Reading the interface between a nanobody and XisI

The starting design is a nanobody that rests against helices and an adjoining loop of the XisI protein from Cyanobacteriota. All structures and outcomes here are computed predictions, with no measurement behind them.

Target sequence: MDSHIIFYRECVKNFLGQYESLQDENSKIELIFDDERMRYMVLWVGWHKYKRIHQCAVHIDIVGDRILIQRNDTEDAIAEKLVEMGISQENILMSFIHPQHQDYEEKEVGVVAAIANAN

Starting nanobody: EVQLVESGGGVVQPGGSLRLSCAASGFTIKDYNMIWYRQAAGIERELIASISVKGVLIYVKSVKGRFTISRDNSENTMYLQMNSLRAEDTGLYYCATVEADKSPTDNKLHWGQGTLVTVSS

In silico complex, binder last:
């Protein structure tokens, strides 16, 4: 495994680890870290009365040397935080923007400011 | 020419301390993300600590609270202070840069040769 991929993995896990102890009256965080497939998720899990709470708050994939932010339902500017940790901005993509719209942004690779405002 | 030279490894008893140094030449460490890796026999190389250009620190769970990464930009040197050493910390310790160059012809990490740390009673 390339050492920069190991670095990316540890950055993502370290960042997402901050959510581990969050809970409220009805739910708590479950971290799902799959280092073999490089899939990382943060779930809210619980019950509100008789209604099941099972909601993905963050979903990040590492594919090749790219970090794909599949979902960010938090107030954090995740891409900006990962860049501060040392990940190259051009290797971070916001995958929840449809590819047809994303083509114009891929020429700039790692454009975060406009996407971060949608979070 | 880019070079990284690790030093400070040695033999220490469990609970002891060591301070590793990574002296850099051919580039200025303040402009790069700097990383400590270790490799134990039969195990893949693992990241243990890093310091980004912005000064953001990362430690893996197994060393957090025991190891401290730092850098001295005036000496162009990165350090790893290792306290409360355990047998599991035995291995070859490397410093490296990540994201060192955007050039297609040099997209590798720059590595030192490593310094050996042995924790044994």
């Amino acid at each position: 495994m390339d050492s920069h991929i190991i670095f990316y993995r540890e950055c993502v896990k370290n960042f997402l680890g901050q959510y581990e102890s969050l809970q409220d009256e009805n739910s708590k965080i479950e971290l799902i870290f799959d280092d073999e497939r490089m899939r990382y998720m943060v779930l809210w899990v619980g019950w509100h009365k008789y209604k099941r709470i099972h909601q993905c708050a963050v979903h990040i994939d590492i594919v090749g040397d790219r970090i794909l932010i599949q979902r960010n339902d938090t107030e954090d500017a995740i891409a900006e935080k990962l860049v501060e940790m040392g990940i190259s901005q051009e290797n971070i993509l916001m995958s929840f923007i449809h590819p047809q719209h994303q083509d114009y942004e891929e020429k700039e690779v790692g454009v975060v400011a406009a996407i971060a405002n949608a979070n | 020419e880019v070079q990284l030279v690790e030093s400070g490894g040695g033999v220490v008893q469990p609970g002891g301390s060591l301070r590793l140094s990574c002296a850099a030449s051919g580039f200025t460490i303040k402009d790069y993300n700097m990383i400590w890796y270790r490799q134990a026999a039969g195990i893949e190389r693992e990241l243990i600590a890093s310091i980004s250009v912005k000064g953001v620190l990362i430690y893996v769970k197994s060393v957090k609270g025991r190891f401290t990464i730092s850098r001295d930009n005036s000496e162009n040197t990165m350090y790893l202070q290792m306290n409360s050493l355990r047998a599991e910390d035995t291995g070859l310790y490397y410093c490296a840069t990540v994201e060192a160059d955007k050039s297609p012809t040099d997209n590798k990490l720059h590595w030192g040769q490593g310094t050996l740390v042995t924790v044994s009673s």

Numbering runs sequentially along each chain, without an antibody scheme. The binder's Ile35, Leu47, Ser50 and Val98 surround target Phe7, while its Ser52, Val56 and Ile58 gather around target Met85. Each variant mutates the best design so far, called the template, and is compared with it. The binder's three variable loops are CDR1, CDR2 and CDR3.

Q: What does aspartate in place of Leu109 do in CDR3?

A: It is predicted to improve binding and becomes the template. Leucine lies against target Ser3, whereas aspartate has no steady partner in this model. Binder Arg45 gains a hydrogen bond to the backbone of target Met1, so the benefit may be indirect.

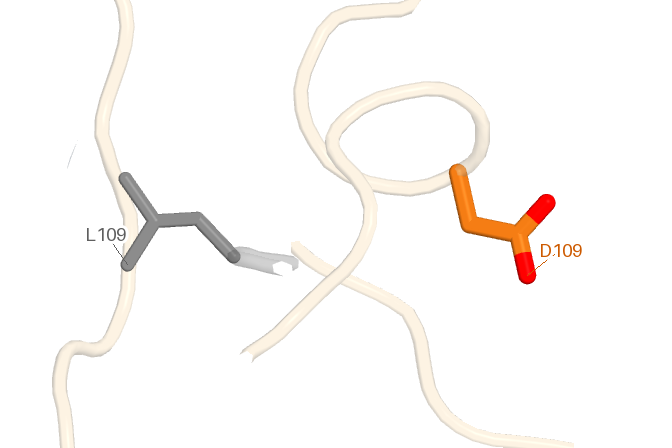
Aspartate in place of Leu109, with the old side chain gray, the new orange and no target residue (blue in close-ups) near enough to draw. Only one of the repeated predictions is pictured each time, with dashes for its possible hydrogen bonds; the discussion ignores those that don't recur across predictions.

Q: What about leucine in place of Val56 in CDR2, with threonine in place of Glu99 in CDR3?

A: The pair scores far below the template. Val56 touches target Glu84 and Met85, and Glu99 hydrogen-bonds to target Tyr8 and Asn91. Threonine may be too short for those bonds, but the variant cannot be placed reliably, and either mutation could be responsible.

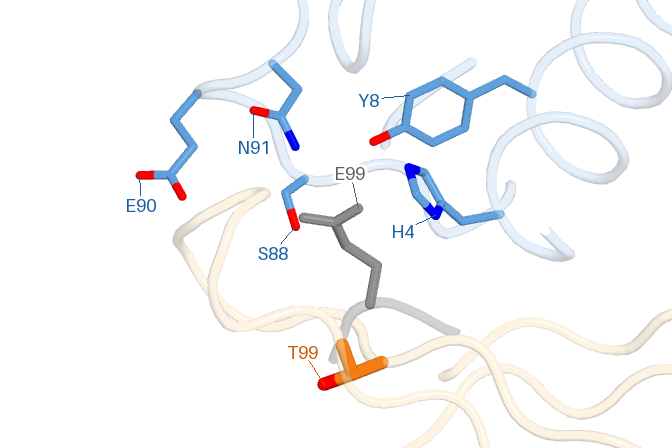
Threonine in place of Glu99, near target Tyr8, Ser88 and Asn91.

Q: How does glycine in place of Pro104 fare in CDR3?

A: It is predicted to be advantageous and is carried forward. Neither residue holds a target contact, and binder Arg45 loses its bond to target Met1, so contacts do not explain the gain. Glycine may let the loop bend more easily.

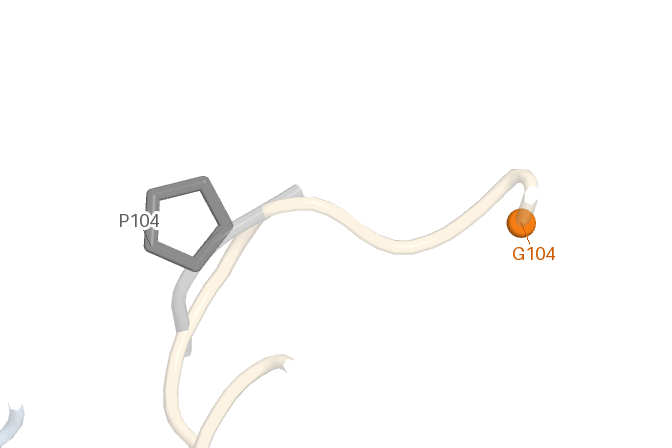
Glycine in place of Pro104, with no target residue nearby.

Q: What happens with tyrosine in place of Ile35 in CDR1?

A: Predicted binding weakens sharply. Isoleucine sits against target Phe7, and with tyrosine no convincing arrangement emerges. The larger ring probably crowds a snug hydrophobic contact.

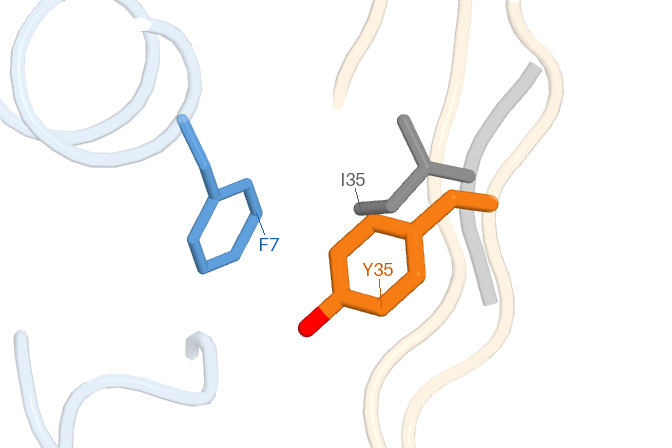
Tyrosine in place of Ile35, beside target Phe7.

Q: And arginine in place of Ser52 in CDR2, with serine in place of Glu99?

A: This is predicted to be severely damaging, leaving the docking uncertain. Ser52 hydrogen-bonds to the backbone of target Glu84 and touches Met85, while Glu99 now only grazes the target. Arginine may not fit where serine does, though neither mutation is tested alone.

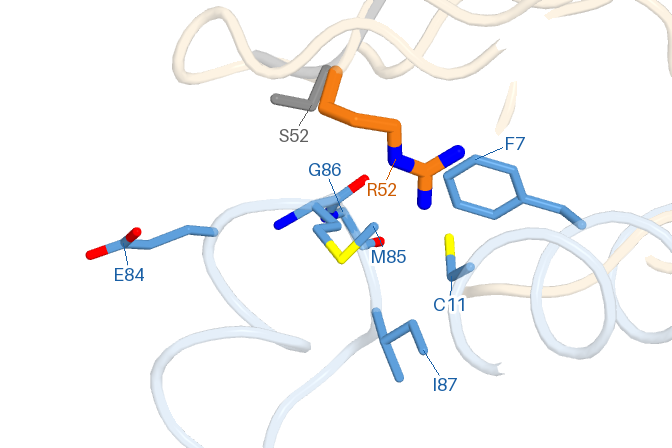
Arginine in place of Ser52, near target Phe7, Glu84 and Met85.

Q: Does lysine in place of Ala100 in CDR3 matter?

A: It is predicted to be tolerated, without gain, so the template stands. Alanine's backbone hydrogen bond to target Ser88 disappears, as does binder Lys102's contact with target Glu90. Neither seems essential.

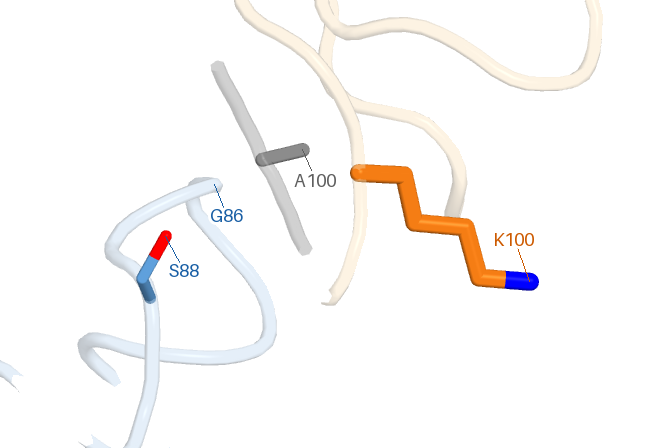
Lysine in place of Ala100, near target Gly86 and Ser88.

Q: What does serine in place of Asn33 do in CDR1?

A: It is predicted to impair binding. Asparagine rests on target Gly86 and hydrogen-bonds to its backbone. Serine merely brushes target Met85 and Gly86, apparently too short to keep the bond.

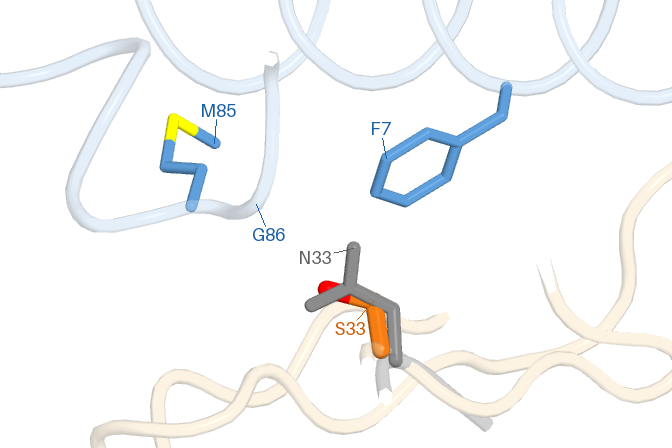
Serine in place of Asn33, near target Phe7, Met85 and Gly86.

Q: What if tyrosine in place of Ile35 comes with glutamate in place of Lys102 in CDR3?

A: The variant scores far below the template and has no dependable pose. In the template, Ile35 meets target Phe7 and Lys102 meets target Glu90. Tyrosine alone already causes a large drop, so the charge reversal's effect is unknown.

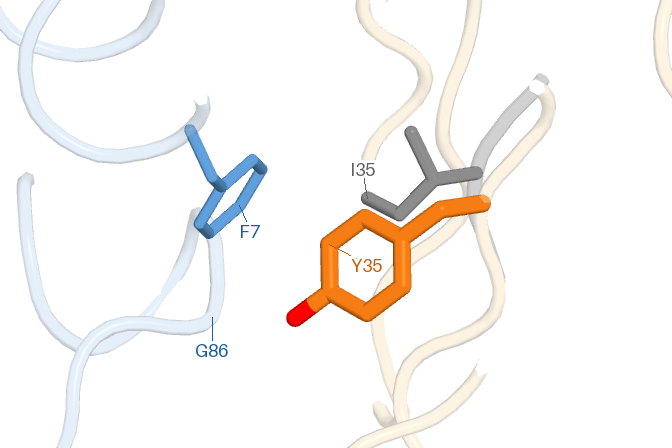
Tyrosine in place of Ile35, near target Phe7 and Gly86.

Q: How does asparagine in place of Ile58 fare in CDR2?

A: It is predicted to weaken binding greatly. Isoleucine spans target Cys11, Asn14 and Met85, but asparagine keeps only Asn14, and binder Lys102 also leaves target Glu90. A polar amide is probably a poor match for the two hydrophobic, sulfur-bearing side chains.

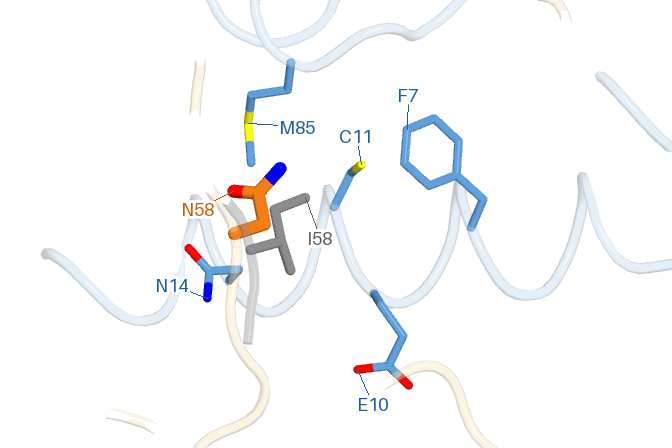
Asparagine in place of Ile58, near target Cys11, Asn14 and Met85.

Q: What about tyrosine in place of both Asn33 and Ile58?

A: Together they are predicted to be very damaging. The original residues hold target Gly86 and the patch around Cys11 and Met85, whereas the variant finds no clear seat. Two bulky rings may hold the surfaces apart, but their effects cannot be separated.

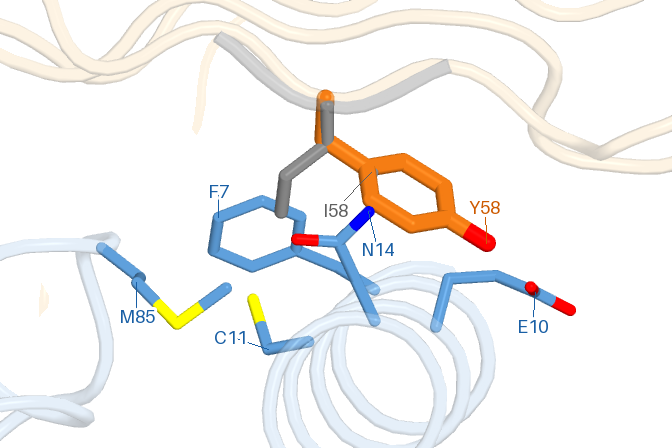
Tyrosine in place of Ile58, near target Cys11, Asn14 and Met85.

Q: What follows from threonine in place of Tyr59 in CDR2?

A: It scores about level with the template and is not kept. Both residues only skim target Asn14, which may explain the indifference. Binder Lys54 and Lys102 lose contact with target Glu84 and Glu90, respectively, at no evident cost.

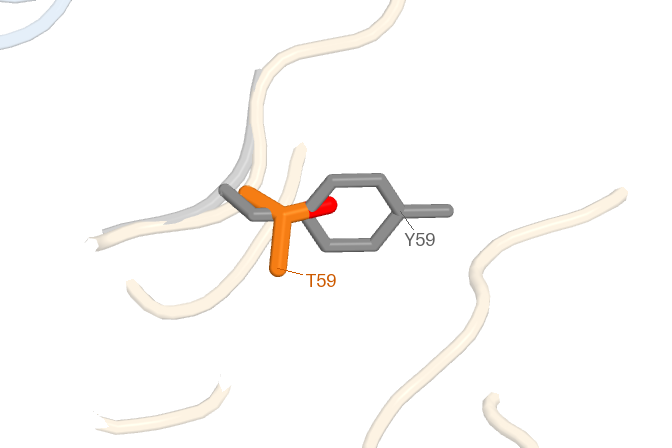
Threonine in place of Tyr59, with no target residue close enough to draw.

Q: And serine in place of Ala100?

A: It is predicted to be tolerated, and the template is unchanged. As with lysine, the backbone bond to target Ser88 and the neighbouring contact with target Glu90 vanish, again suggesting that they contribute little.

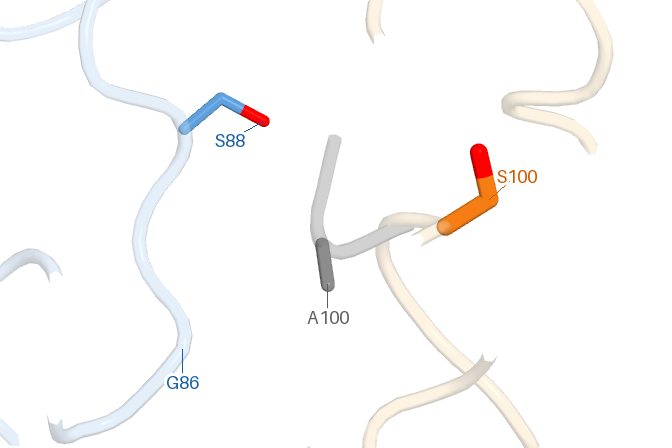
Serine in place of Ala100, near target Gly86 and Ser88.

Q: What does arginine in place of Asp109 do?

A: It is predicted to impair binding severely. In the current template, aspartate hydrogen-bonds to target Ser3, while arginine yields no trustworthy complex. Small acidic residues often suit the start of a helix, where Ser3 lies, which could explain why aspartate outranks both leucine and arginine.

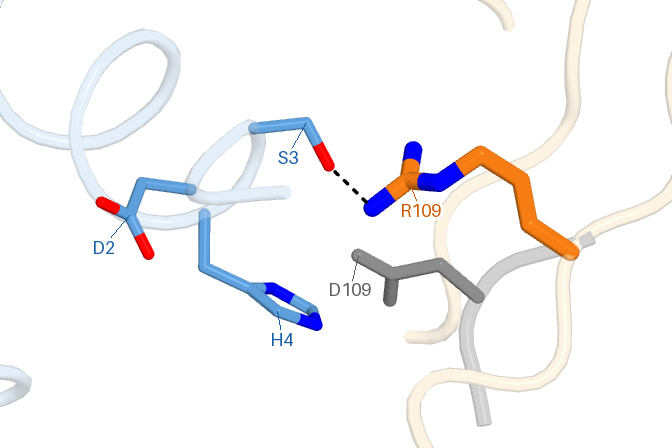
Arginine in place of Asp109, near target Asp2, Ser3 and His4.

Q: What if lysine in place of Ala100 joins arginine in place of Thr105 in CDR3?

A: The pair is predicted to strengthen binding greatly and becomes the template. The nanobody shifts, and Lys100 hydrogen-bonds to target Ser88, replacing alanine's backbone bond. Where threonine has no steady partner, Arg105 lies against target Arg66, Glu90 and Asn91, despite sharing Arg66's charge. Binder Asp106 and Arg45 gain hydrogen bonds to target Tyr8 and Ser3, respectively, while binder Lys54, Val98 and Lys102 give up contacts. Since Lys100 alone makes little difference, arginine probably drives the gain, possibly with lysine's help.

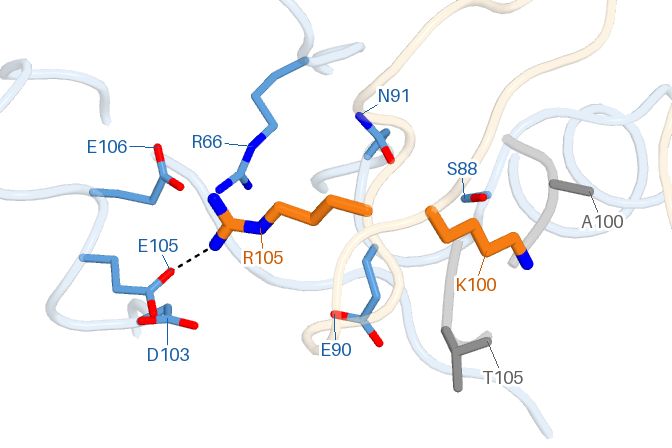
Arginine in place of Thr105 and lysine in place of Ala100, near target Arg66, Ser88, Glu90 and Asn91.

Q: How does arginine in place of Val56 fare with histidine in place of Asp106 in CDR3?

A: The variant scores far below the template. Arg56 keeps valine's contacts with target Glu84 and Met85. Histidine, however, trades aspartate's hydrogen bonds with target Tyr8, Ser88 and Asn91 for a contact with target His4, and binder Arg45 and Arg105 lose contacts too. The broken network is the likelier cause, though it is not isolated.

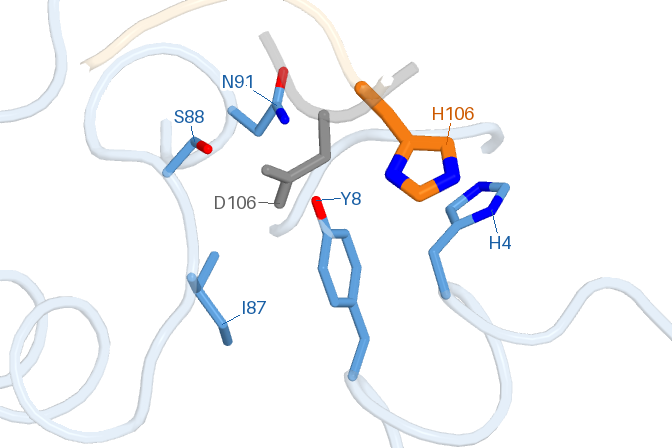
Histidine in place of Asp106, near target His4, Tyr8, Ser88 and Asn91.

Q: What about serine in place of Val98, with threonine in place of Asp106, both in CDR3?

A: Predicted binding falls steeply. Valine's contact with target His4 and aspartate's network both go, and neither replacement finds a lasting partner. Binder Arg45 and Arg105 again lose contacts, and a new bond from Asp109 to target Ser3 does not compensate. Either mutation may contribute.

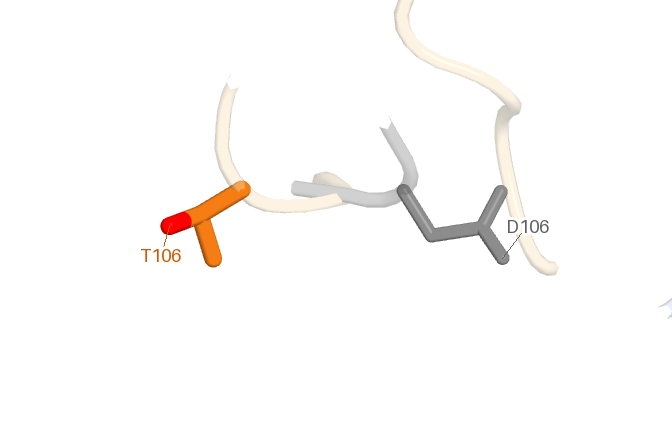
Threonine in place of Asp106, with no target residue nearby.

Q: What does leucine in place of Val98 do?

A: It scores below the template. Leucine keeps target His4 and adds Phe7, but binder Asp106 stops nestling against target Asn91, and binder Arg45 and Asp109 lose hydrogen bonds to target Ser3. The extra bulk may displace these polar contacts.

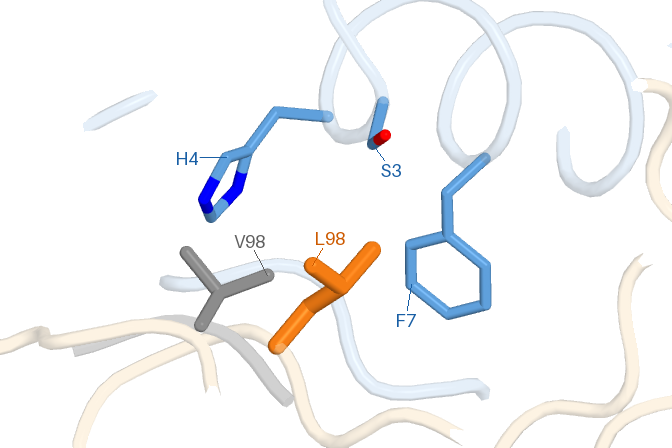
Leucine in place of Val98, near target Ser3, His4 and Phe7.

The best design carries Lys100, Gly104, Arg105 and Asp109. It scores far above the start, with a confidently predicted interface.

Final nanobody: EVQLVESGGGVVQPGGSLRLSCAASGFTIKDYNMIWYRQAAGIERELIASISVKGVLIYVKSVKGRFTISRDNSENTMYLQMNSLRAEDTGLYYCATVEKDKSGRDNKDHWGQGTLVTVSS

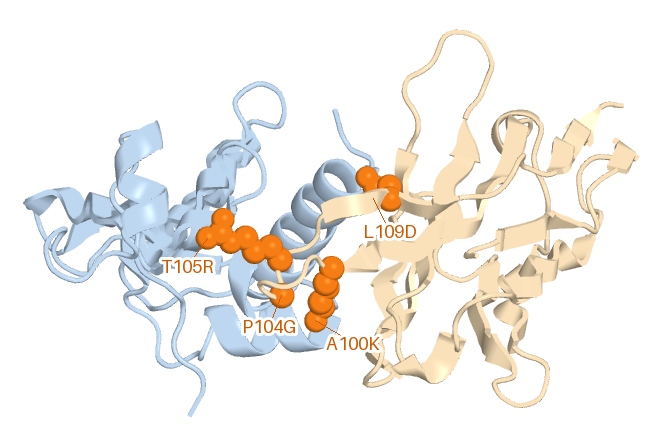
The final complex, with the target pale blue, the binder pale orange and the mutated side chains as orange spheres.

The predictions favor moderately sized hydrophobic residues at the centre of this interface: binder Ile35 and Leu47 on target Phe7, Ile58 across target Cys11 and Met85, and Val98 on target His4. Beside them, compact polar residues, Asn33 and Ser52, reach the target's backbone at Gly86 and Glu84.

In CDR3, they favor glycine at 104, arginine at 105 alongside Lys100, and two aspartates. Asp106 bonds to target Tyr8, Ser88 and Asn91, and Asp109 to target Ser3 and His4. Binder positions 59 and 100 appear forgiving.

The predictions argue against tyrosine at binder position 35, serine at 33, asparagine at 58, leucine at 98 and arginine at 109. Paired mutations also suggest caution in enlarging Ser52 or replacing Glu99 or Asp106. Overall, they favor extending the interface through CDR3 while preserving its close-fitting centre.